# Side-chain swaps in a minibinder against a Rhodococcus HNH protein

An arginine on one of the target's helices lay where the binder's acidic loop met its helix, in touch with charged and hydrophobic side chains alike. The target was an HNH endonuclease signature motif containing protein from Rhodococcus, or possibly one domain of it, and the binder was a 91-residue miniprotein.

Target sequence: MSPAPQRPIHPVIAALTPAEHAAFLHRFHSKVQPNPDTGCHEWAAAACHLGYGRFGIDNRTYLAHRVAWTLAHGKDIPDGLQIDHRCRNPRCVNPDHLDAVTARDNTLASNAPTALNAAKFACDRGHLLIGHNLMTGPTGKRRCRICTNANTRRYQARRRLAAEVAAYNAAVAHGETPAPIRIHIRQRETSTHPNP

Starting binder: MDIDIEIDQNVPGGIILVTVRMSRGDDPMNAVYFIQRSGNTFEVLHSYIVDDDDDDDDDDYDDYYDEEAKELFSFIKSFVLSRVYEYLLSQ

In silico complex, binder last:
Amino acid sequence: MSPAPQRPIHPVIAALTPAEHAAFLHRFHSKVQPNPDTGCHEWAAAACHLGYGRFGIDNRTYLAHRVAWTLAHGKDIPDGLQIDHRCRNPRCVNPDHLDAVTARDNTLASNAPTALNAAKFACDRGHLLIGHNLMTGPTGKRRCRICTNANTRRYQARRRLAAEVAAYNAAVAHGETPAPIRIHIRQRETSTHPNP
Amino acid sequence: MDIDIEIDQNVPGGIILVTVRMSRGDDPMNAVYFIQRSGNTFEVLHSYIVDDDDDDDDDDYDDYYDEEAKELFSFIKSFVLSRVYEYLLSQ
């Protein structure tokens, strides 16, 4: 379903240092919510218009279920194969629900085209690009207002935090009493259950 | 400003995972640090800000994000992590 060339995933993962690999796994799994009723591992972050999760590695975007398959098998997806969901849930990244199949086999399992046509008008996070939500970015690209507003809020929060840090440091440097910073430290305990 | 820190020492390879949440009201900034302990010394092996992922468009103000992120990372390294290291050494 992706129009872009299928980039190999395993070499990118294999090139990571141990610390980078741990960070990659932590970030990947932070976007997954297991569903005990179905056994699916549901992607809770950005998704394409077909419902497949999206995940960034080194400024490149990959389909999350392809990343999950690659992690589970320790090798690249064989040339000419696609990863199909046995559960029919495009958000699922549980490798036990994923099969490497030919494009012909995957097409024969396709659902009705009506859902594909509707998704063409949505942003990567699933918001419809219509009416007030549709914006034009500085390069002329179509943009989602909901996503743009969320990014703006994150940017403004970082600016406010950075300004508070600068004020703290300036007060300390001038021998003044800075605004208080409250620090709370907790240590995660060892559990008999996997980390949530 | 509030800073909430979670330390996870259950990561394989002797890596200490430190999650830092800095907030003043809404929309906190979250950062993750991967730290290697060698006796009484600590080294940051990798770090990132949570939500820096593939939904980005190259048209936003990336220079501003980079500058604010650098300032906050410097503060975390000098102020926040030193308190984390004192906590870990006191255990």

Besides meeting this arginine, Arg158, the binder paired its first strand with target residues Arg182 to Arg188 and laid its sheet against the target helix bearing His26 and Arg27. Every swap was made in the binder, and each mutant was built on and compared with the running best. All structures and outcomes described here were predicted by computation, and none was measured.

## 1. E6M and D57W

Glu6, in the binder's first strand, formed a salt bridge with target Arg186, while Asp57, in the acidic loop, only grazed target Lys141. The predicted effect of replacing both was neutral. Met6 lay along target Arg186, Gln187 and Arg188, and Trp57 met target Asn151, contacts that may have offset the lost bridge. Neither swap was kept.

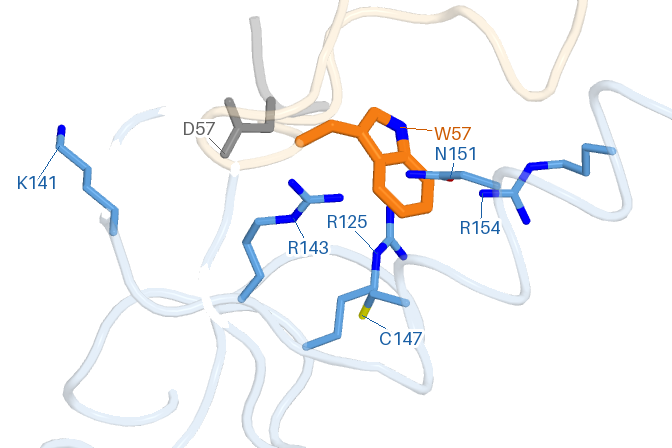
The D57W swap near target Lys141, Arg143 and Asn151, with the old side chain gray, the new one orange and target residues blue. Here and below, any dashes link polar atoms that lie close in one sampled model; the discussion ignores those that don't recur across predictions.

## 2. E68D

Glu68, in the binder's helix, rested against target Arg158, Arg159 and Ala162. Shortening it left the modelled interface about as good as before, and the starting design stayed. Aspartate kept the same charge and neighbours, suggesting that the exact length of the acid mattered little.

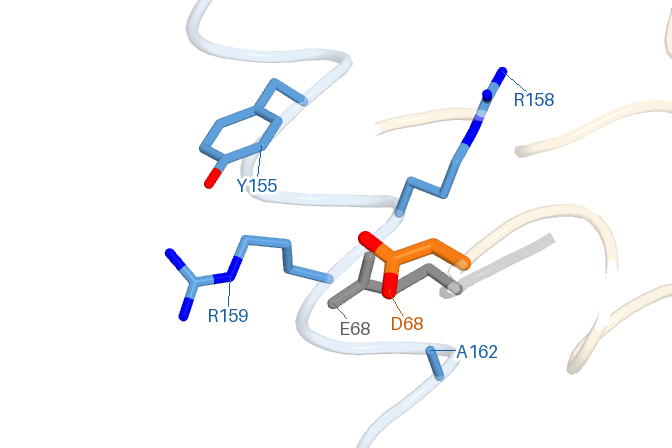
The E68D swap beside target Tyr155, Arg158, Arg159 and Ala162.

## 3. E71F

A turn further along the helix, binder Glu71 scarcely reached target Ala162 and Ala166. The phenylalanine mutant came out level in the prediction and was set aside. Its ring covered both alanines and target Val165, but binder Tyr65 lost contact with target Tyr155, so gains and losses may have cancelled.

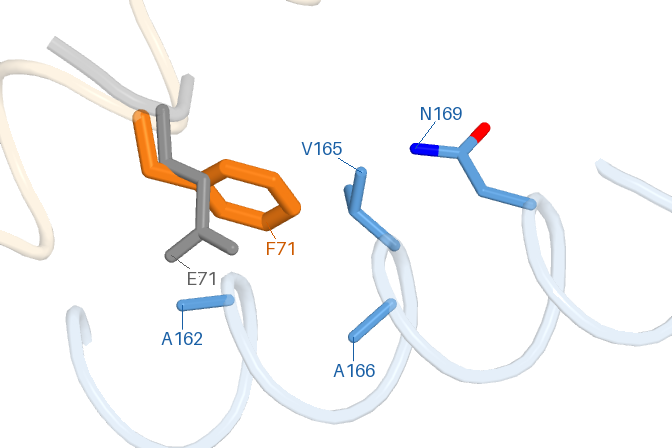
The E71F swap with target Ala162, Val165, Ala166 and Asn169.

## 4. D8E and Y65N

Asp8, in the binder's first strand, touched target Arg188. Tyr65, in the acidic loop, leaned on target Tyr155 and hydrogen-bonded to the backbone of target Asn151. The double mutant was expected to be a weaker binder and was dropped. In a shifted pose, Glu8 gained a hydrogen bond to target His26, whereas Asn65 found no lasting partner. Losing the tyrosine is a plausible cause, although the swaps were not tested separately.

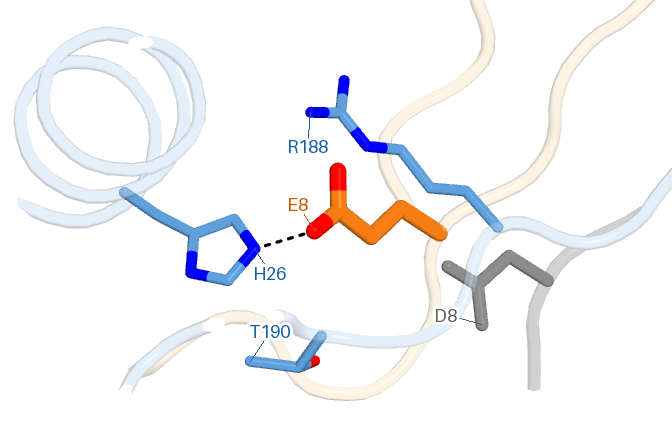
The D8E swap with target His26, Arg188 and Thr190.

## 5. M1S

Binder Met1 nestled against target Leu161 and Glu164, and its backbone paired with that of target Arg182. With serine, the modelled interface deteriorated, so methionine stayed. The binder moved, and Ser1 merely brushed Arg182. The long side chain probably helped tie the end of the strand to the target helix.

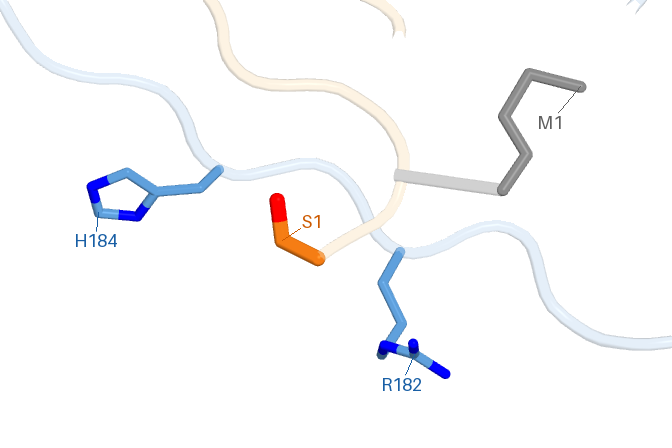
The M1S swap near target Arg182 and His184, with the old binder superimposed on the new pose.

## 6. D53L

Asp53, in the binder's acidic loop, made salt bridges with target Lys31 and Arg125. Leucine made no appreciable difference to the prediction and was not retained. The pose changed, placing Leu53 against target Asn151 and Arg154. The loop apparently could trade one set of partners for another.

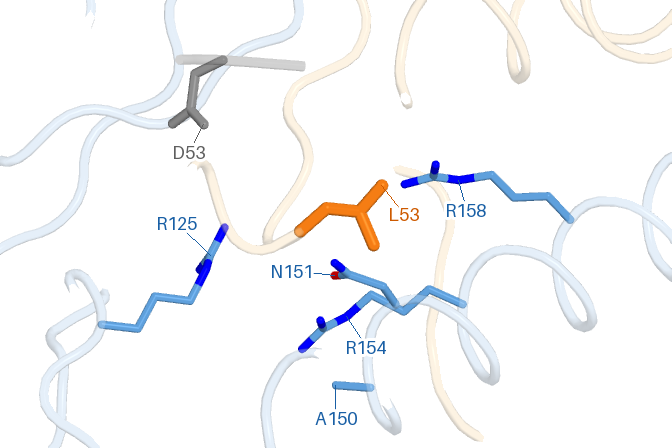
The D53L swap near target Arg125, Asn151 and Arg154, with the old binder superimposed on the new pose.

## 7. H46D and E68Y

His46, in the binder's fourth strand, sat against target Glu20 and Ala23, while binder Glu68 touched target Arg158, Arg159 and Ala162. This mutant came out ahead in the prediction and became the running best. As the binder repositioned, Asp46 formed a salt bridge with target Arg27, and Tyr68 added target Tyr155 to the glutamate's neighbours. An acid suits the basic patch, and an aromatic ring offers a broad surface to arginine and tyrosine side chains, so either swap or both could have been responsible.

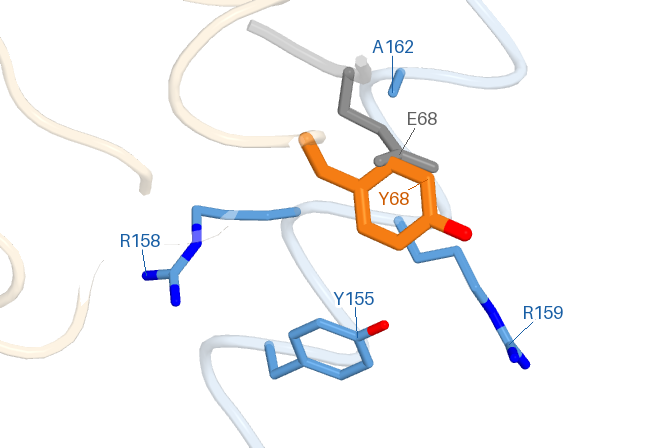
The E68Y swap beside target Tyr155, Arg158, Arg159 and Ala162.

## 8. Y64S and F75Y

In the new running best, binder Tyr64 had no persistent target contact, and Phe75, in the binder's helix, lay on target Val165 and Ile181. The predicted effect was strongly negative, and both swaps were discarded. In an altered pose, Tyr75 left Ile181 and hydrogen-bonded to target Asn169, while binder Asp66 lost its hold on target Tyr155 and Arg158. The added hydroxyl may have suited the hydrophobic patch poorly, or serine may have unsettled the loop.

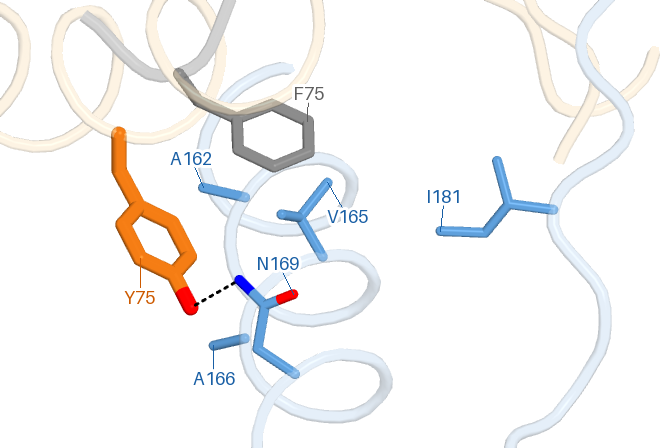
The F75Y swap with target Val165, Ala166, Asn169 and Ile181.

## 9. D62P

Asp62, in the binder's acidic loop, had no regular partner on the target. The proline mutant was expected to bind about equally well and was not carried forward. Although the pose shifted, Pro62 also stayed unengaged, and stiffening the loop here seemed to offer little.

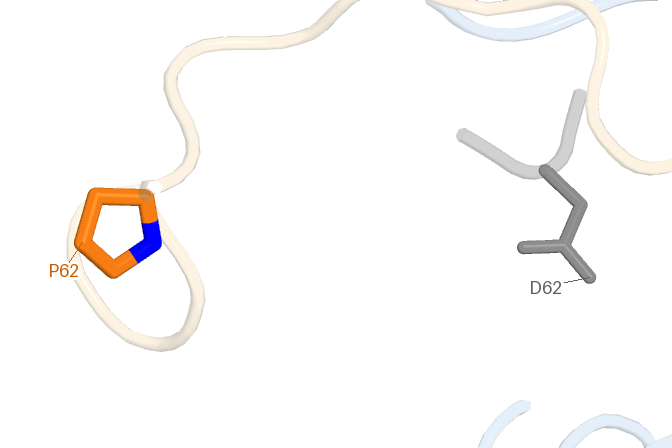
The D62P swap, with the old binder superimposed on the new pose and no target residue near enough to draw.

## 10. F75L

Binder Phe75, the neighbour of target Val165 and Ile181, was now changed alone. The prediction was essentially unchanged, and phenylalanine remained. In a shifted pose, Leu75 touched target Ala162, Val165 and Ala166. A nonpolar side chain thus appeared sufficient, even without a ring or a contact with Ile181.

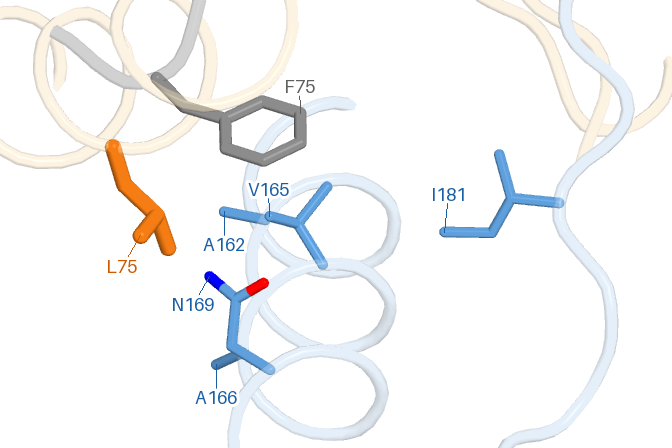
The F75L swap with target Ala162, Val165, Ala166 and Ile181.

## 11. I3L

Ile3, in the binder's first strand, touched target Ile181 and shared backbone hydrogen bonds with target Arg182 and His184. The modelled interface improved with leucine, which joined the running best. Leu3 preserved those interactions and also reached target Ile183. Moving the branch point one carbon outward probably let a side chain of the same size fit the target's isoleucines more closely.

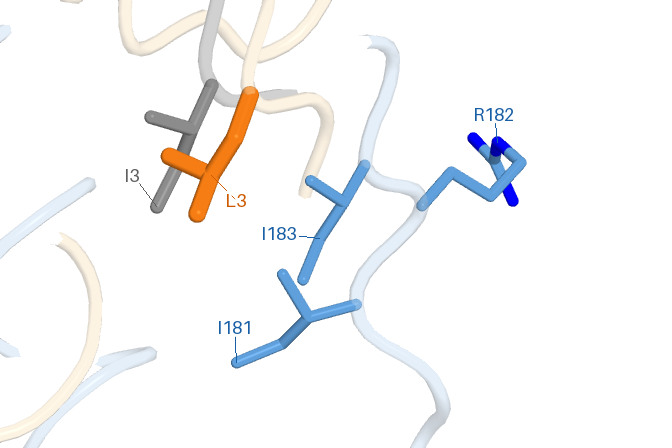
The I3L swap beside target Ile181, Arg182 and Ile183.

## 12. Y48D

Tyr48, in the binder's fourth strand, lay against target Arg27 and Lys31. Aspartate had a positive predicted effect and was carried forward. Asp48 made salt bridges with both residues, next to the existing bridge from binder Asp46 to Arg27. Complementary charge seemed to be worth more on this basic surface than aromatic bulk.

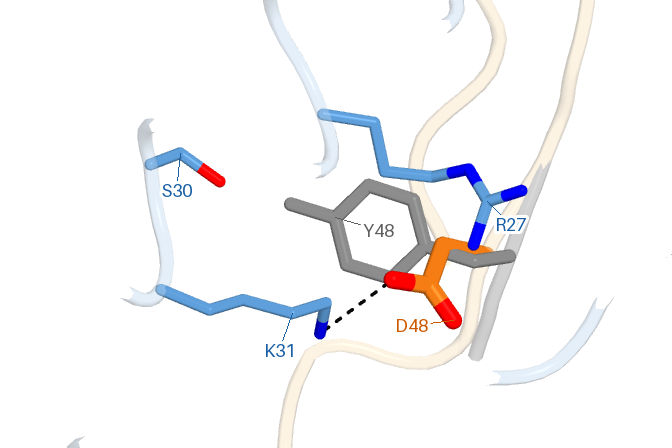
The Y48D swap beside target Arg27, Ser30 and Lys31.

## 13. E71F

This swap recurred in a background where binder Glu71 rested on target Ala162. The mutant came out far behind in the prediction and was rejected. Phe71 covered target Ala162, Val165 and Ala166 just as in mutant 3, so its own contacts did not explain the difference. Elsewhere, binder Ile15, Tyr61 and Tyr64 lost touch with target Ala22, Ala4 and Arg54, respectively, which may have contributed. A swap tolerated in one background need not be tolerated in another.

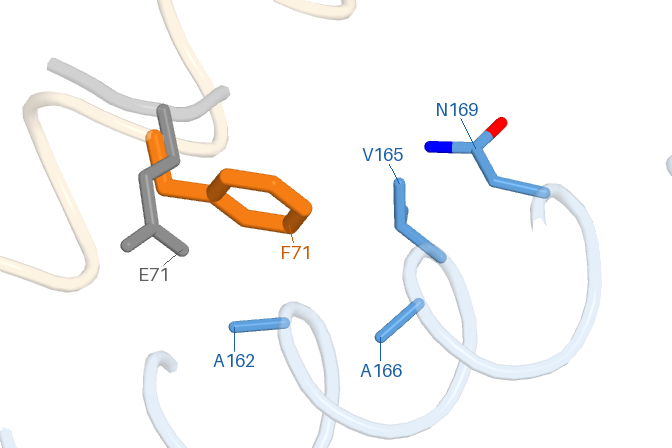
The E71F swap among target Ala162, Val165, Ala166 and Asn169.

## 14. V11L

Val11, in the loop after the binder's first strand, contacted target His26. Predicted binding held steady with leucine, and the running best stood. Leu11 met the same histidine and nothing new, so the extra carbon apparently had little to add.

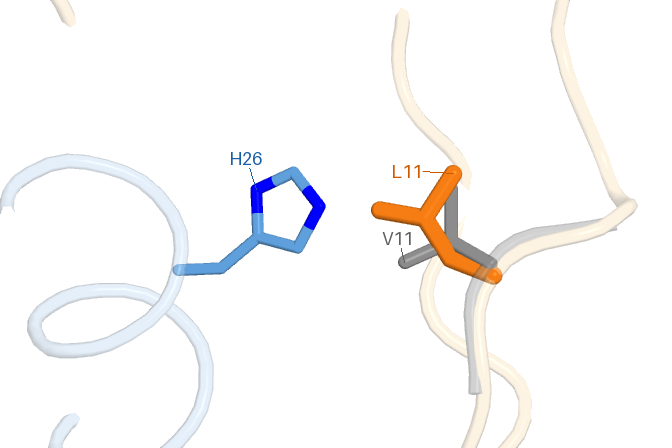
The V11L swap beside target His26.

## 15. D66E

Asp66, just before the binder's helix, touched target Tyr155 and formed a salt bridge with target Arg158. When it was lengthened, the modelled interface deteriorated sharply, and aspartate was retained. Glu66 gave up both partners and paired with target Arg7 instead. Since the charge was unchanged, the shorter side chain probably mattered for placing the carboxylate against the target helix.

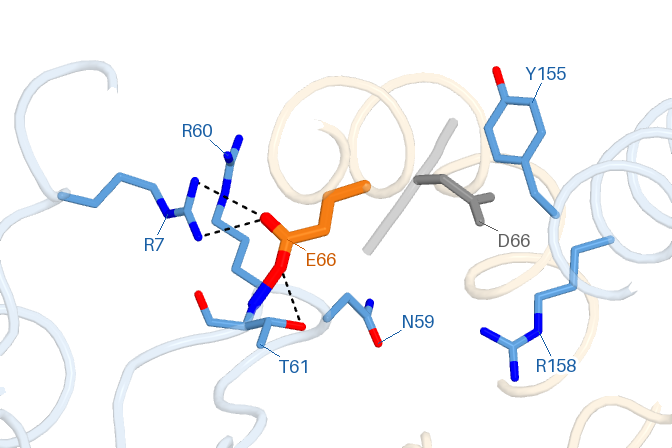
The D66E swap with target residues including Arg7, Tyr155 and Arg158.

## 16. D8N

Binder Asp8 by now formed a salt bridge with target Arg188. Its amide counterpart was expected to be neither a stronger nor a weaker binder and was not adopted. Asn8 still touched the arginine without the charge pairing, suggesting that this bridge contributed little, perhaps because binder Glu6 also engaged Arg188.

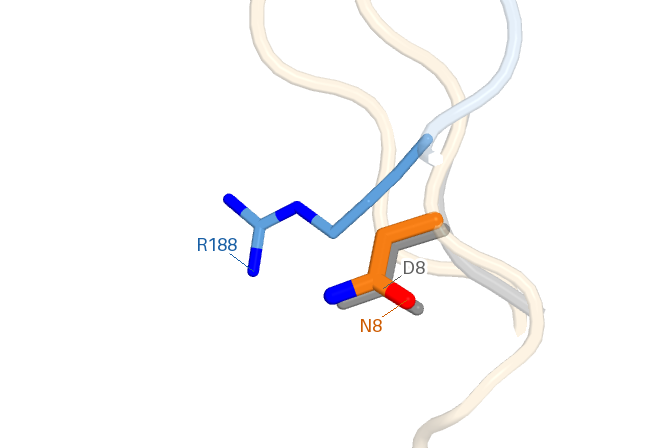
The D8N swap beside target Arg188.

## 17. D54I

Asp54, in the binder's acidic loop, made only glancing contact with target Ala47, Arg125 and Asn151. The mutant roughly tied with the running best in the prediction and did not replace it. Ile54 settled against Ala47 and Arg125, with a backbone hydrogen bond to Asn151. Losses elsewhere, including the contact between binder Asn10 and target Thr190, may have balanced these gains.

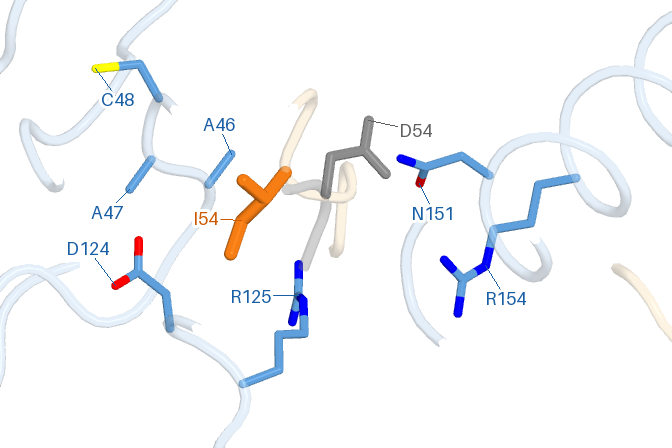
The D54I swap with target residues including Ala47, Arg125 and Asn151.

## The final design and what the target favours

The best design overall was mutant 12, which carried I3L, H46D, Y48D and E68Y and came out far ahead of the starting binder in the prediction.

Final binder: MDLDIEIDQNVPGGIILVTVRMSRGDDPMNAVYFIQRSGNTFEVLDSDIVDDDDDDDDDDYDDYYDEYAKELFSFIKSFVLSRVYEYLLSQ

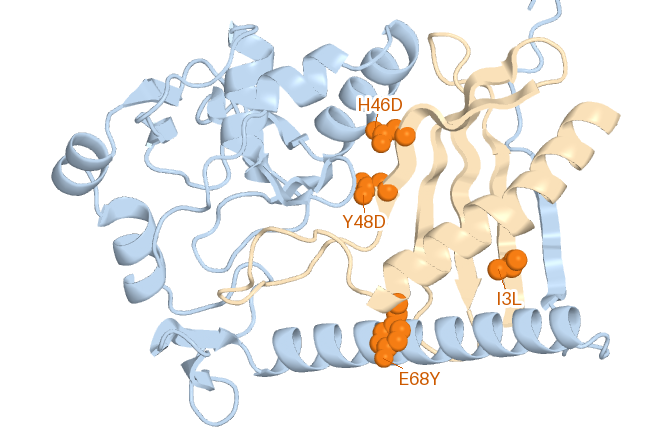
The whole final complex, with the target pale blue, the binder pale orange and side chains that differ from the start shown as orange spheres.

The predictions favoured a binder strand paired with target Arg182 to Arg188, with methionine rather than serine at position 1 and leucine at position 3 against target Ile181 and Ile183. Opposite target Arg27 and Lys31, they favoured aspartate at binder position 48. Aspartate at 46 and tyrosine at 68 were supported only as a pair, the tyrosine lying along target Tyr155 to Ala162. Target Arg158 was better served by aspartate than by glutamate at binder position 66. Binder Leu72, Phe75 and Phe79 formed a hydrophobic face against target Leu161, Val165, Tyr168 and Ile181, though only position 75 was varied, and it accepted leucine.

The predictions argued against phenylalanine at binder position 71 in the final background, and against the combinations D8E with Y65N and Y64S with F75Y. They gave no reward for added hydrophobic bulk at binder loop positions 11, 53 or 54. What they favoured was closely fitted nonpolar contact along the paired strand, together with short acids placed where the target's basic helical residues could meet them.